# A minibinder against a bacterial pyrophosphokinase

The starting design is a 63-residue minibinder that lays its β-strands across a helix and the neighbouring strands and loops of its target, bacterial 2-amino-4-hydroxy-6-hydroxymethyldihydropteridine pyrophosphokinase, an enzyme of folate synthesis.

Target sequence: MVIVYFSLGSNLGDRLGYMEAALSAFPAAGIRVRRVSSVYETDPVGLLDQPRFLNLAVQGATQWTPKRLLQAVQSIEKSLGRQRSVRWGPRSIDIDLLLYGRRVIKMPDLQIPHPRMAERRFVLLPLVEISPRAVDPWRHVTVRTLLERCHDRSCVEKYCKK

Starting binder sequence: MSVEEILRLIRERKVIIVFIQKGGEYRLFLRIEENGLIRFEFVEVSEEDYEKVKKEYERVLSQ

Predicted complex (target, then binder):
């Protein structure tokens, strides 16, 4: 089994419900979930008039190849949100593959480590919570070090439901 | 996470549980809400504990 990491995000509708549905689908998608971070709330990137995101990180284990795994999580995204008609708009669920063991993959449709991971606090903070010593094999540092070096100043805080 | 903690969360109505059974493995997927904080957990359990948790969950939901 290979250790893998994902980032989940949602800023549309029942955000917690979408995260719950995505996580519950991971076993059938060839992912044995090992750890799930706390839920964080963050400001959206891009369109400023979007709802705030909920984000979390997942550590899993898989026997599936990186490409098959990507296809599986894309299928989960599709099943939980119909095809989007508005580009750059709110998202029912996004599932980003961050790391696949120690591999570096540079293909047009699949880049591991995820190309924007090191610059996003909303990815790094939850990831460090569950696996601070996980290694970025491209930059040869831990994700804790990536968070320490991160220039993103966005507000990322644990979500408290009222 | 112990079965006793799960049973407490059920009685306090602080958890939603999805029961997962496949290939002789028994797992619980938990959405826990305590003091406004939300967390998700996957817990591996014995068949005996799975049925114990399921019975208590159904009992509390029927009240």
């Amino acid at each position: 089994m290979v250790i893998v990491y994902f980032s989940l995000g949602s800023n549309l509708g029942d955000r917690l419900g979408y995260m719950e549905a995505a996580l519950s689908a991971f076993p059938a998608a060839g992912i044995r979930v090992r750890r799930v971070s706390s839920v964080y709330e963050t400001d959206p990137v891009g369109l400023l008039d979007q709802p705030r995101f909920l984000n979390l990180a997942v550590q899993g284990a898989t026997q599936w190849t990186p490409k098959r795994l990507l296809q599986a999580v894309q299928s989960i995204e599709k099943s939980l949100g119909r095809q989007r008609s508005v580009r750059w708009g709110p998202r029912s669920i996004d599932i980003d593959l961050l790391l696949y063991g120690r591999r570096v993959i540079k293909m047009p449709d699949l880049q591991i480590p995820h190309p924007r991971m090191a610059e996003r606090r909303f990815v790094l903070l939850p990831l460090v919570e569950i696996s601070p010593r996980a290694v970025d094999p491209w930059r040869h540092v831990t994700v804790r070090t990536l968070l320490e070096r991160c220039h993103d100043r966005s507000c990322v805080e644990k979500y408290c439901k009222k | 996470m112990s079965v006793e903690e799960i049973l407490r969360l059920i009685r306090e109505r602080k958890v939603i549980i999805v029961f997962i059974q496949k290939g002789g493995e028994y797992r619980l997927f938990l959405r826990i809400e305590e003091n406004g904080l939300i967390r998700f957990e996957f817990v591996e359990v014995s068949e005996e504990d799975y049925e114990k948790v399921k019975k208590e969950y159904e009992r509390v939901l029927s009240q």

At the centre, binder Phe40 sits among target Met19, Glu20, Leu23, Val39 and Leu56, while binder Phe29 and Phe42 also lean on target Leu23. Around them, salt bridges join binder Arg31 to target Glu20, binder Glu25 and Glu44 to target Arg32, and binder Glu33 to target Lys161.

All structures and effects on binding described here come from computation, not from experiments. Each step makes one replacement in the template, meaning the best binder so far, and is judged against it.

## The central patch and its polar neighbours

What does histidine in place of binder Ile16 do? It outperforms the starting design in silico and becomes the template. On the first strand, isoleucine only grazes target Glu20, whereas histidine forms a hydrogen bond with it. A polar partner probably suits this carboxylate better than a hydrocarbon does.

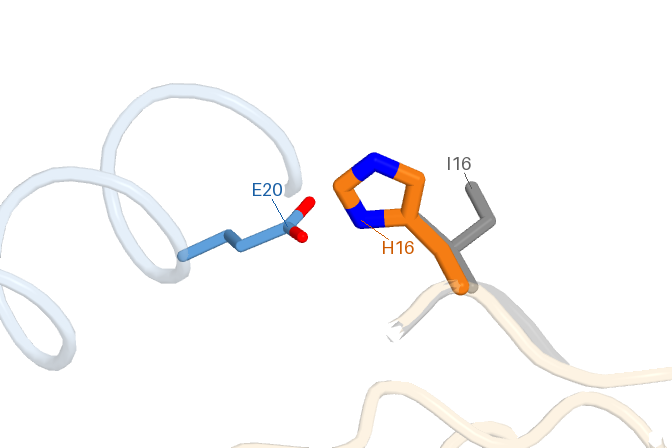
Histidine in place of Ile16 beside target Glu20, with the old side chain gray, the new one orange and target residues blue. In every panel, a dashed line is a polar contact in that particular model; some don't hold up in repeat predictions, and the text doesn't count them.

How does arginine in place of Phe40, on the third strand, fare? It underperforms by a wide margin in silico. Phenylalanine nestles among target Glu20, Leu23, Val36, Val39 and Leu56, but the arginine variant cannot be placed reliably on the target. Burying a charge in this largely hydrophobic patch is likely to be costly.

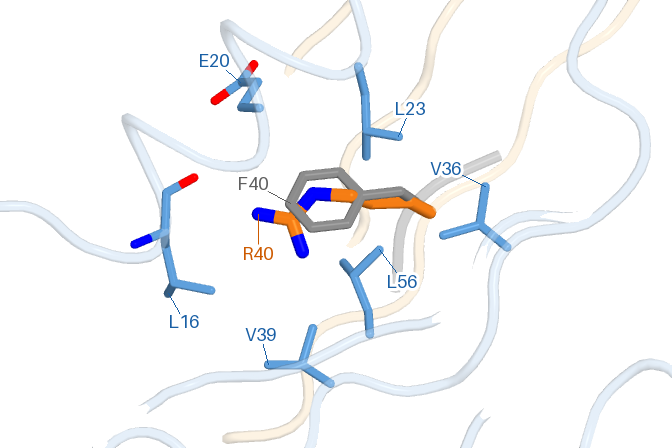
Arginine in place of Phe40, overlaid on the template's pose, with target Leu16, Glu20, Leu23, Val36, Val39 and Leu56.

What follows from tryptophan in place of Glu33, on the second strand? The variant underperforms the template in silico. The ring rests against target Lys161 but gives up the salt bridge, and packing is lost between binder Arg31 and target Glu20 and between binder Leu37 and target Cys160. Charge pairing seems more useful here than bulk.

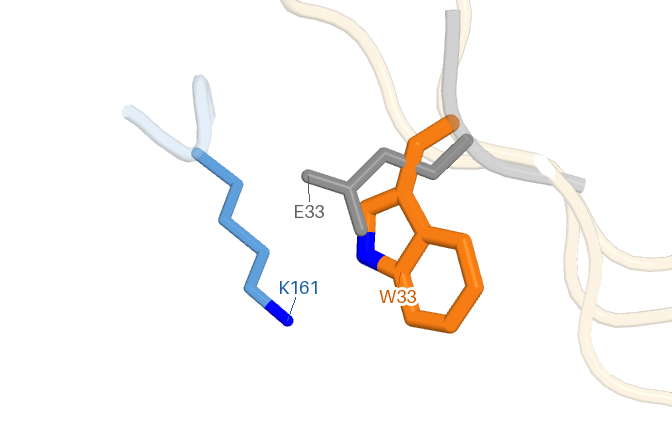
Tryptophan in place of Glu33, beside target Lys161.

What about threonine in place of Phe42, on the third strand? In silico, it underperforms heavily. The ring spans target Leu23, Pro27 and Val33, while threonine reaches only Val33 and is probably too small to cover this surface.

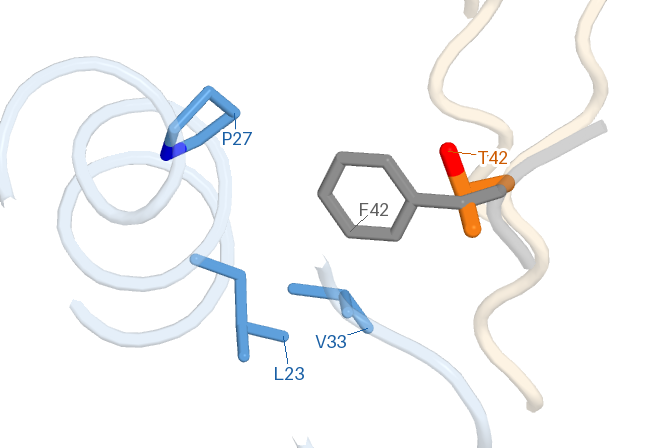
Threonine in place of Phe42, with target Leu23, Pro27 and Val33.

How does phenylalanine in place of His16 compare? It underperforms in silico, so histidine stays. The new ring lies against target Glu20 but cannot keep the hydrogen bond. Together with the isoleucine result, this suggests that histidine's polarity matters more than its ring shape.

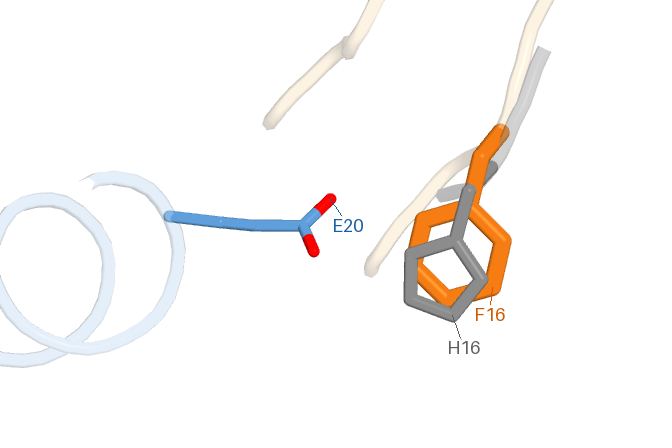
Phenylalanine in place of His16, beside target Glu20.

## Along the target helix toward Arg32

What happens with leucine in place of Phe42? This step falls far short, underperforming the template in silico. Leucine loses target Leu23 and only brushes Pro27 and Val33. Binder Val18 and Ile20 gain contacts on the helix, but these apparently cannot make up for the ring's reach.

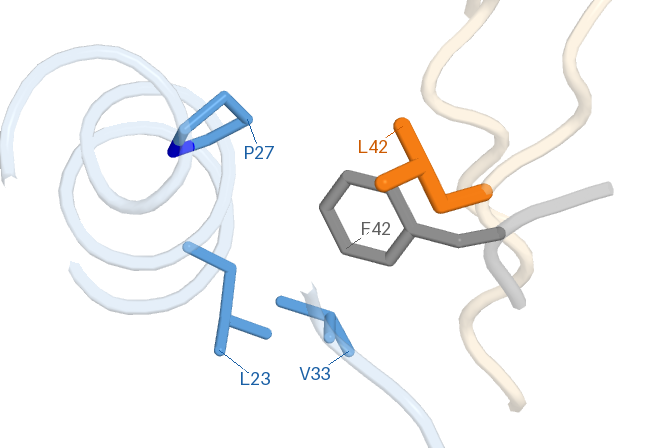
Leucine in place of Phe42, with target Leu23, Pro27 and Val33.

And tyrosine in place of Phe29, on the second strand? It greatly underperforms in silico. The ring keeps target Leu23 and Ser24 but trades Glu20 for Pro27. Although the first strand gains contacts, binder Phe42 loses target Pro27 and binder Glu44 loses its salt bridge to target Arg32. The added hydroxyl may crowd the site and shift the sheet.

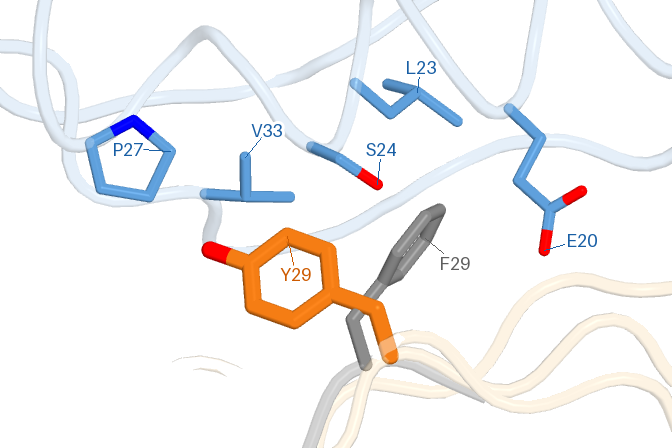
Tyrosine in place of Phe29, with target Glu20, Leu23, Ser24, Pro27 and Val33.

Where does isoleucine in place of Phe40 leave the design? It underperforms severely in silico. No dependable bound arrangement emerges, so there are no new contacts to examine. Isoleucine is hydrophobic, but its shorter, β-branched side chain presumably cannot fill the ring's space among the target's leucines and valines.

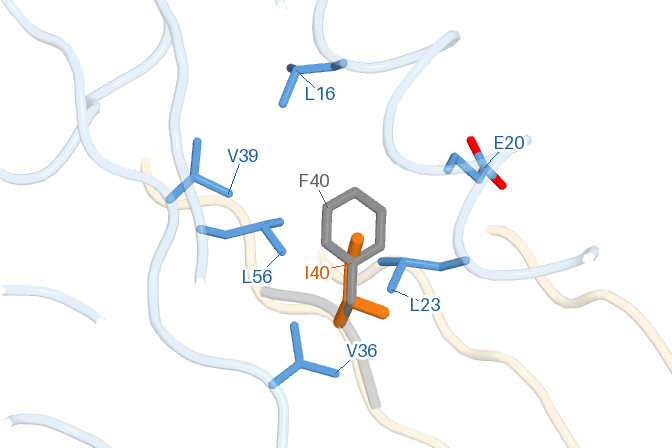
Isoleucine in place of Phe40, overlaid on the template's pose, with target Leu16, Glu20, Leu23, Val36, Val39 and Leu56.

What is the effect of aspartate in place of Glu25, on the second strand? The template far outperforms this variant in silico. Glutamate pairs with target Arg32, whereas aspartate, one methylene shorter, finds no lasting partner. Binder Phe29 and Phe40 also lose target Glu20 as binder Phe19 meets the helix, so a shifted pose may contribute.

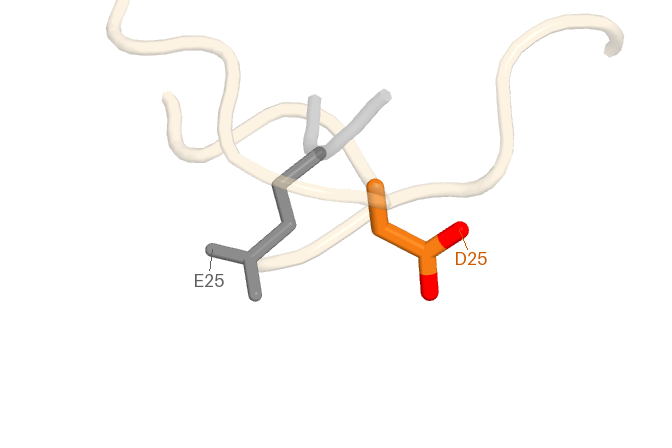
Aspartate in place of Glu25, with the earlier binder overlaid on the new pose and no target residue near enough to draw.

How does tyrosine in place of Phe42 turn out? In silico, it underperforms by a large margin. Tyrosine keeps target Pro27 and Val33, but a hydrogen bond to the backbone of target Leu23 replaces the nonpolar contact with that residue. The bond may not repay the cost of stripping water from the hydroxyl.

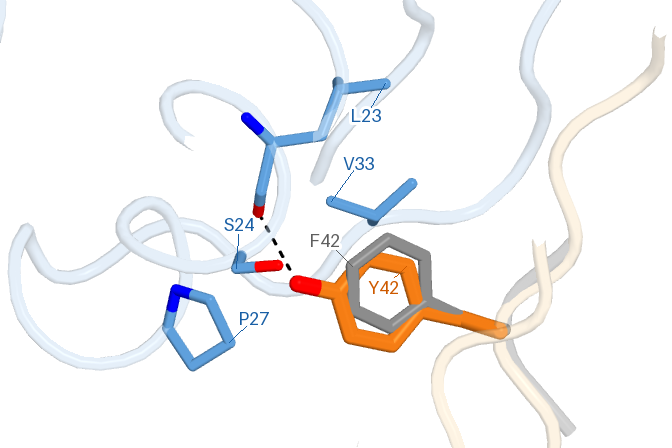
Tyrosine in place of Phe42, with target Leu23, Ser24, Pro27 and Val33.

What comes of leucine in place of Phe29? It strongly outperforms the template in silico and is carried forward along with His16. Leucine touches the same target residues, Glu20, Leu23 and Ser24, so its own contacts do not explain the gain. Elsewhere, binder Val18, Ile20 and Phe40 newly reach target Glu20, Ser24 and Met19, respectively. The smaller side chain plausibly lets the sheet settle more snugly on the helix.

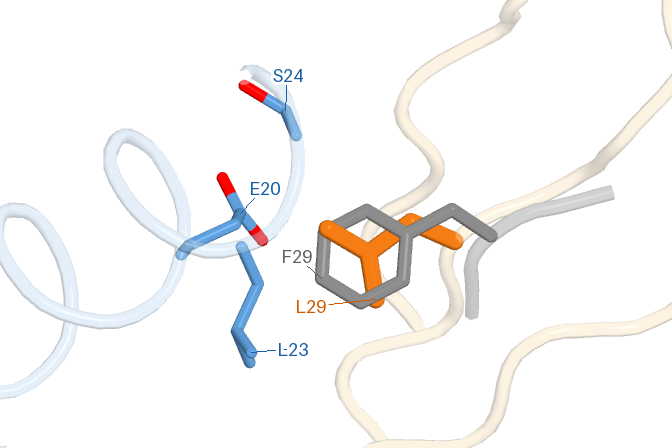
Leucine in place of Phe29, with target Glu20, Leu23 and Ser24.

## The binder's loop and its flanking strands

What does alanine in place of Asn35 do? The variant performs on a par with the template in silico and is not kept. Either residue makes only glancing contact with target Cys160, so this loop side chain seems to contribute little.

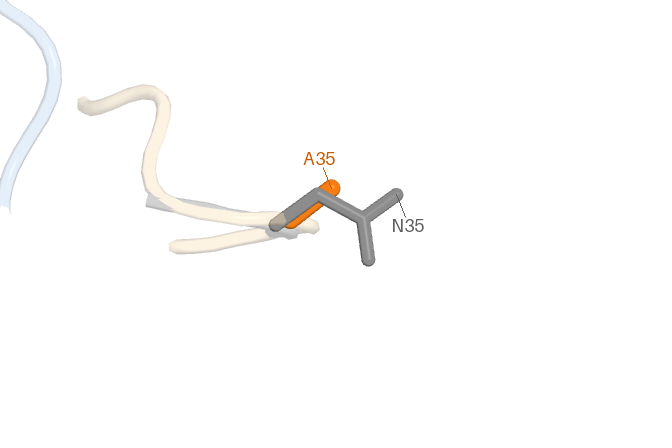
Alanine in place of Asn35, with no target residue near enough to draw.

How does the design respond to leucine in place of Phe40? It underperforms drastically in silico. In this template the ring touches target Leu16, Met19, Glu20, Leu23, Val36, Val39 and Leu56, of which leucine retains only Val39. Binder His16 also loses its hydrogen bond, suggesting that the ring helps hold the wider interface in position.

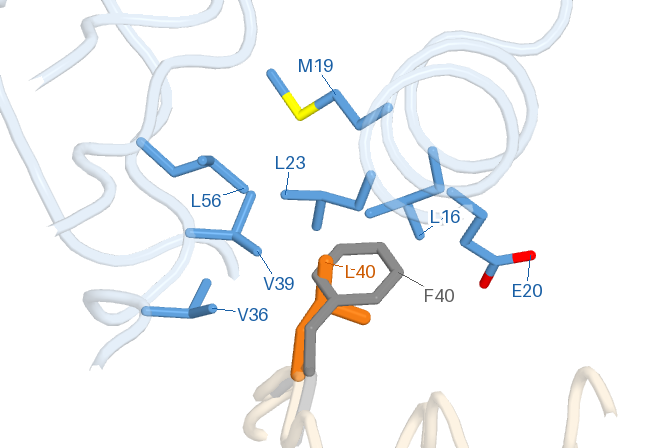
Leucine in place of Phe40, with target Leu16, Met19, Glu20, Leu23, Val36, Val39 and Leu56.

What about glycine in place of Leu29? This replacement sharply underperforms in silico. Without a side chain, the position lets go of target Glu20, Leu23 and Ser24, while binder Phe40 loses target Met19 and binder Phe42 loses target Pro27. Glycine probably leaves a gap and loosens the strand.

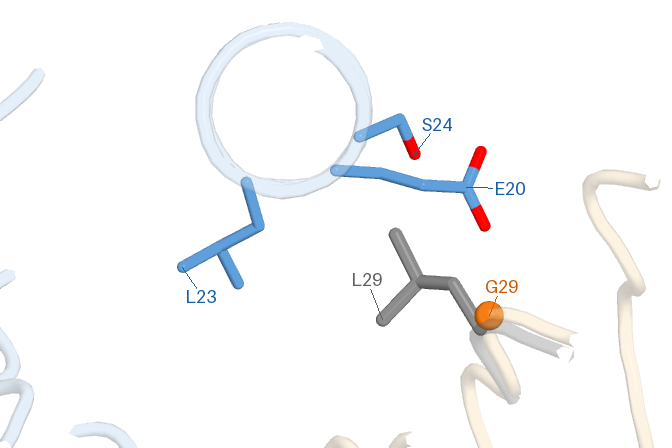
Glycine in place of Leu29, with target Glu20, Leu23 and Ser24.

Where does alanine in place of Leu37, on the third strand, rank? It roughly matches the template in silico, and leucine is retained. Leucine rests on target Cys160, whereas alanine only skims Tyr159 and Cys160. That peripheral contact appears dispensable.

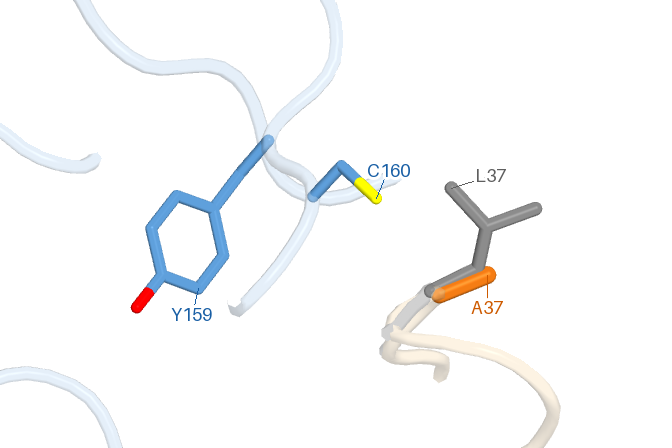
Alanine in place of Leu37, with target Tyr159 and Cys160.

## The second strand opposite target Glu20

What happens with alanine in place of Arg31? It underperforms the template in silico. Arginine forms a salt bridge with target Glu20, which alanine hardly reaches. The lost charge pair is the likely cause.

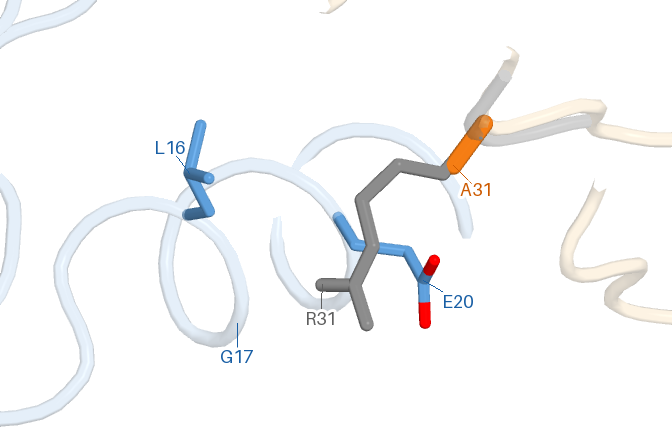
Alanine in place of Arg31, with target Leu16, Gly17 and Glu20.

And asparagine in place of Arg31? In silico, this also underperforms. Asparagine makes a hydrogen bond to target Glu20, but a neutral amide seems an incomplete substitute for arginine's salt bridge.

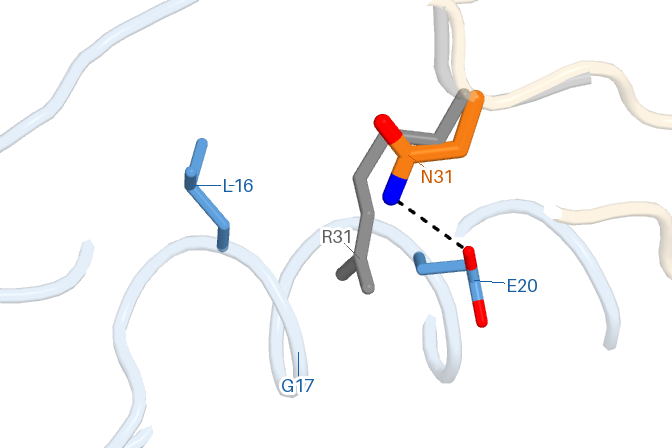
Asparagine in place of Arg31, with target Leu16, Gly17 and Glu20.

How does proline in place of Leu29 fare? The template outperforms it by far in silico. Proline keeps target Ser24 but loses Glu20 and Leu23, and binder Phe42 also parts from target Leu23. With a constrained backbone and no amide hydrogen, proline probably distorts the strand.

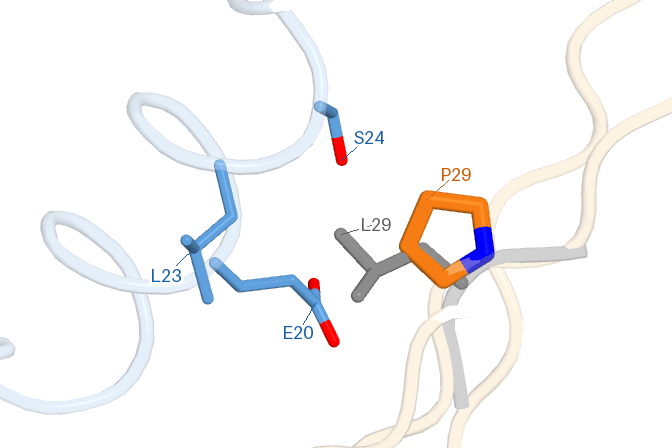
Proline in place of Leu29, with target Glu20, Leu23 and Ser24.

## The whole interface

The best design carries histidine in place of Ile16 and leucine in place of Phe29. It far outperforms the starting design in silico, and its interface is predicted with confidence.

Final binder sequence: MSVEEILRLIRERKVHIVFIQKGGEYRLLLRIEENGLIRFEFVEVSEEDYEKVKKEYERVLSQ

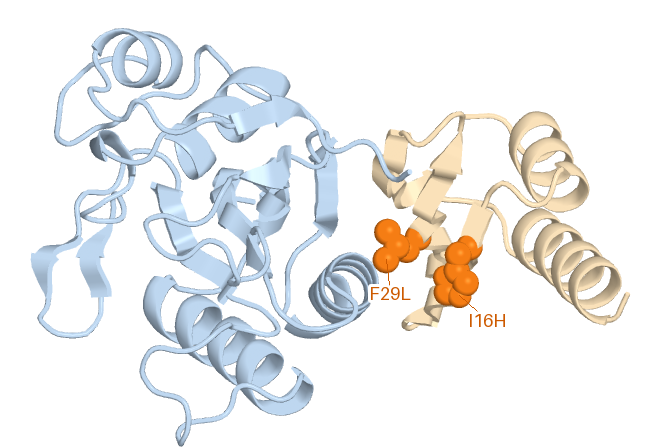
The final complex, with the target pale blue, the binder pale orange and the changed side chains, His16 and Leu29, as orange spheres.

The predictions favor phenylalanine at binder positions 40 and 42, covering the hydrophobic surface around target Leu23. Smaller or more polar replacements tried at either site fare far worse. At position 29 they favor a medium-sized aliphatic side chain, leucine, over aromatic rings, glycine or proline.

Around that core, predicted binding benefits from matched polar partners: a hydrogen-bonding His16 and a positive Arg31 for target Glu20, and a negative Glu33 for target Lys161. Glutamate is favored over aspartate at binder position 25, although its salt bridge to target Arg32 is absent from the final model, where binder Glu44 still makes one. Binder positions 35 and 37 each tolerate alanine. The changes to avoid, by these predictions, are those that shrink the two phenylalanines, add hydroxyls or charge to the core, or remove the surrounding charge pairs.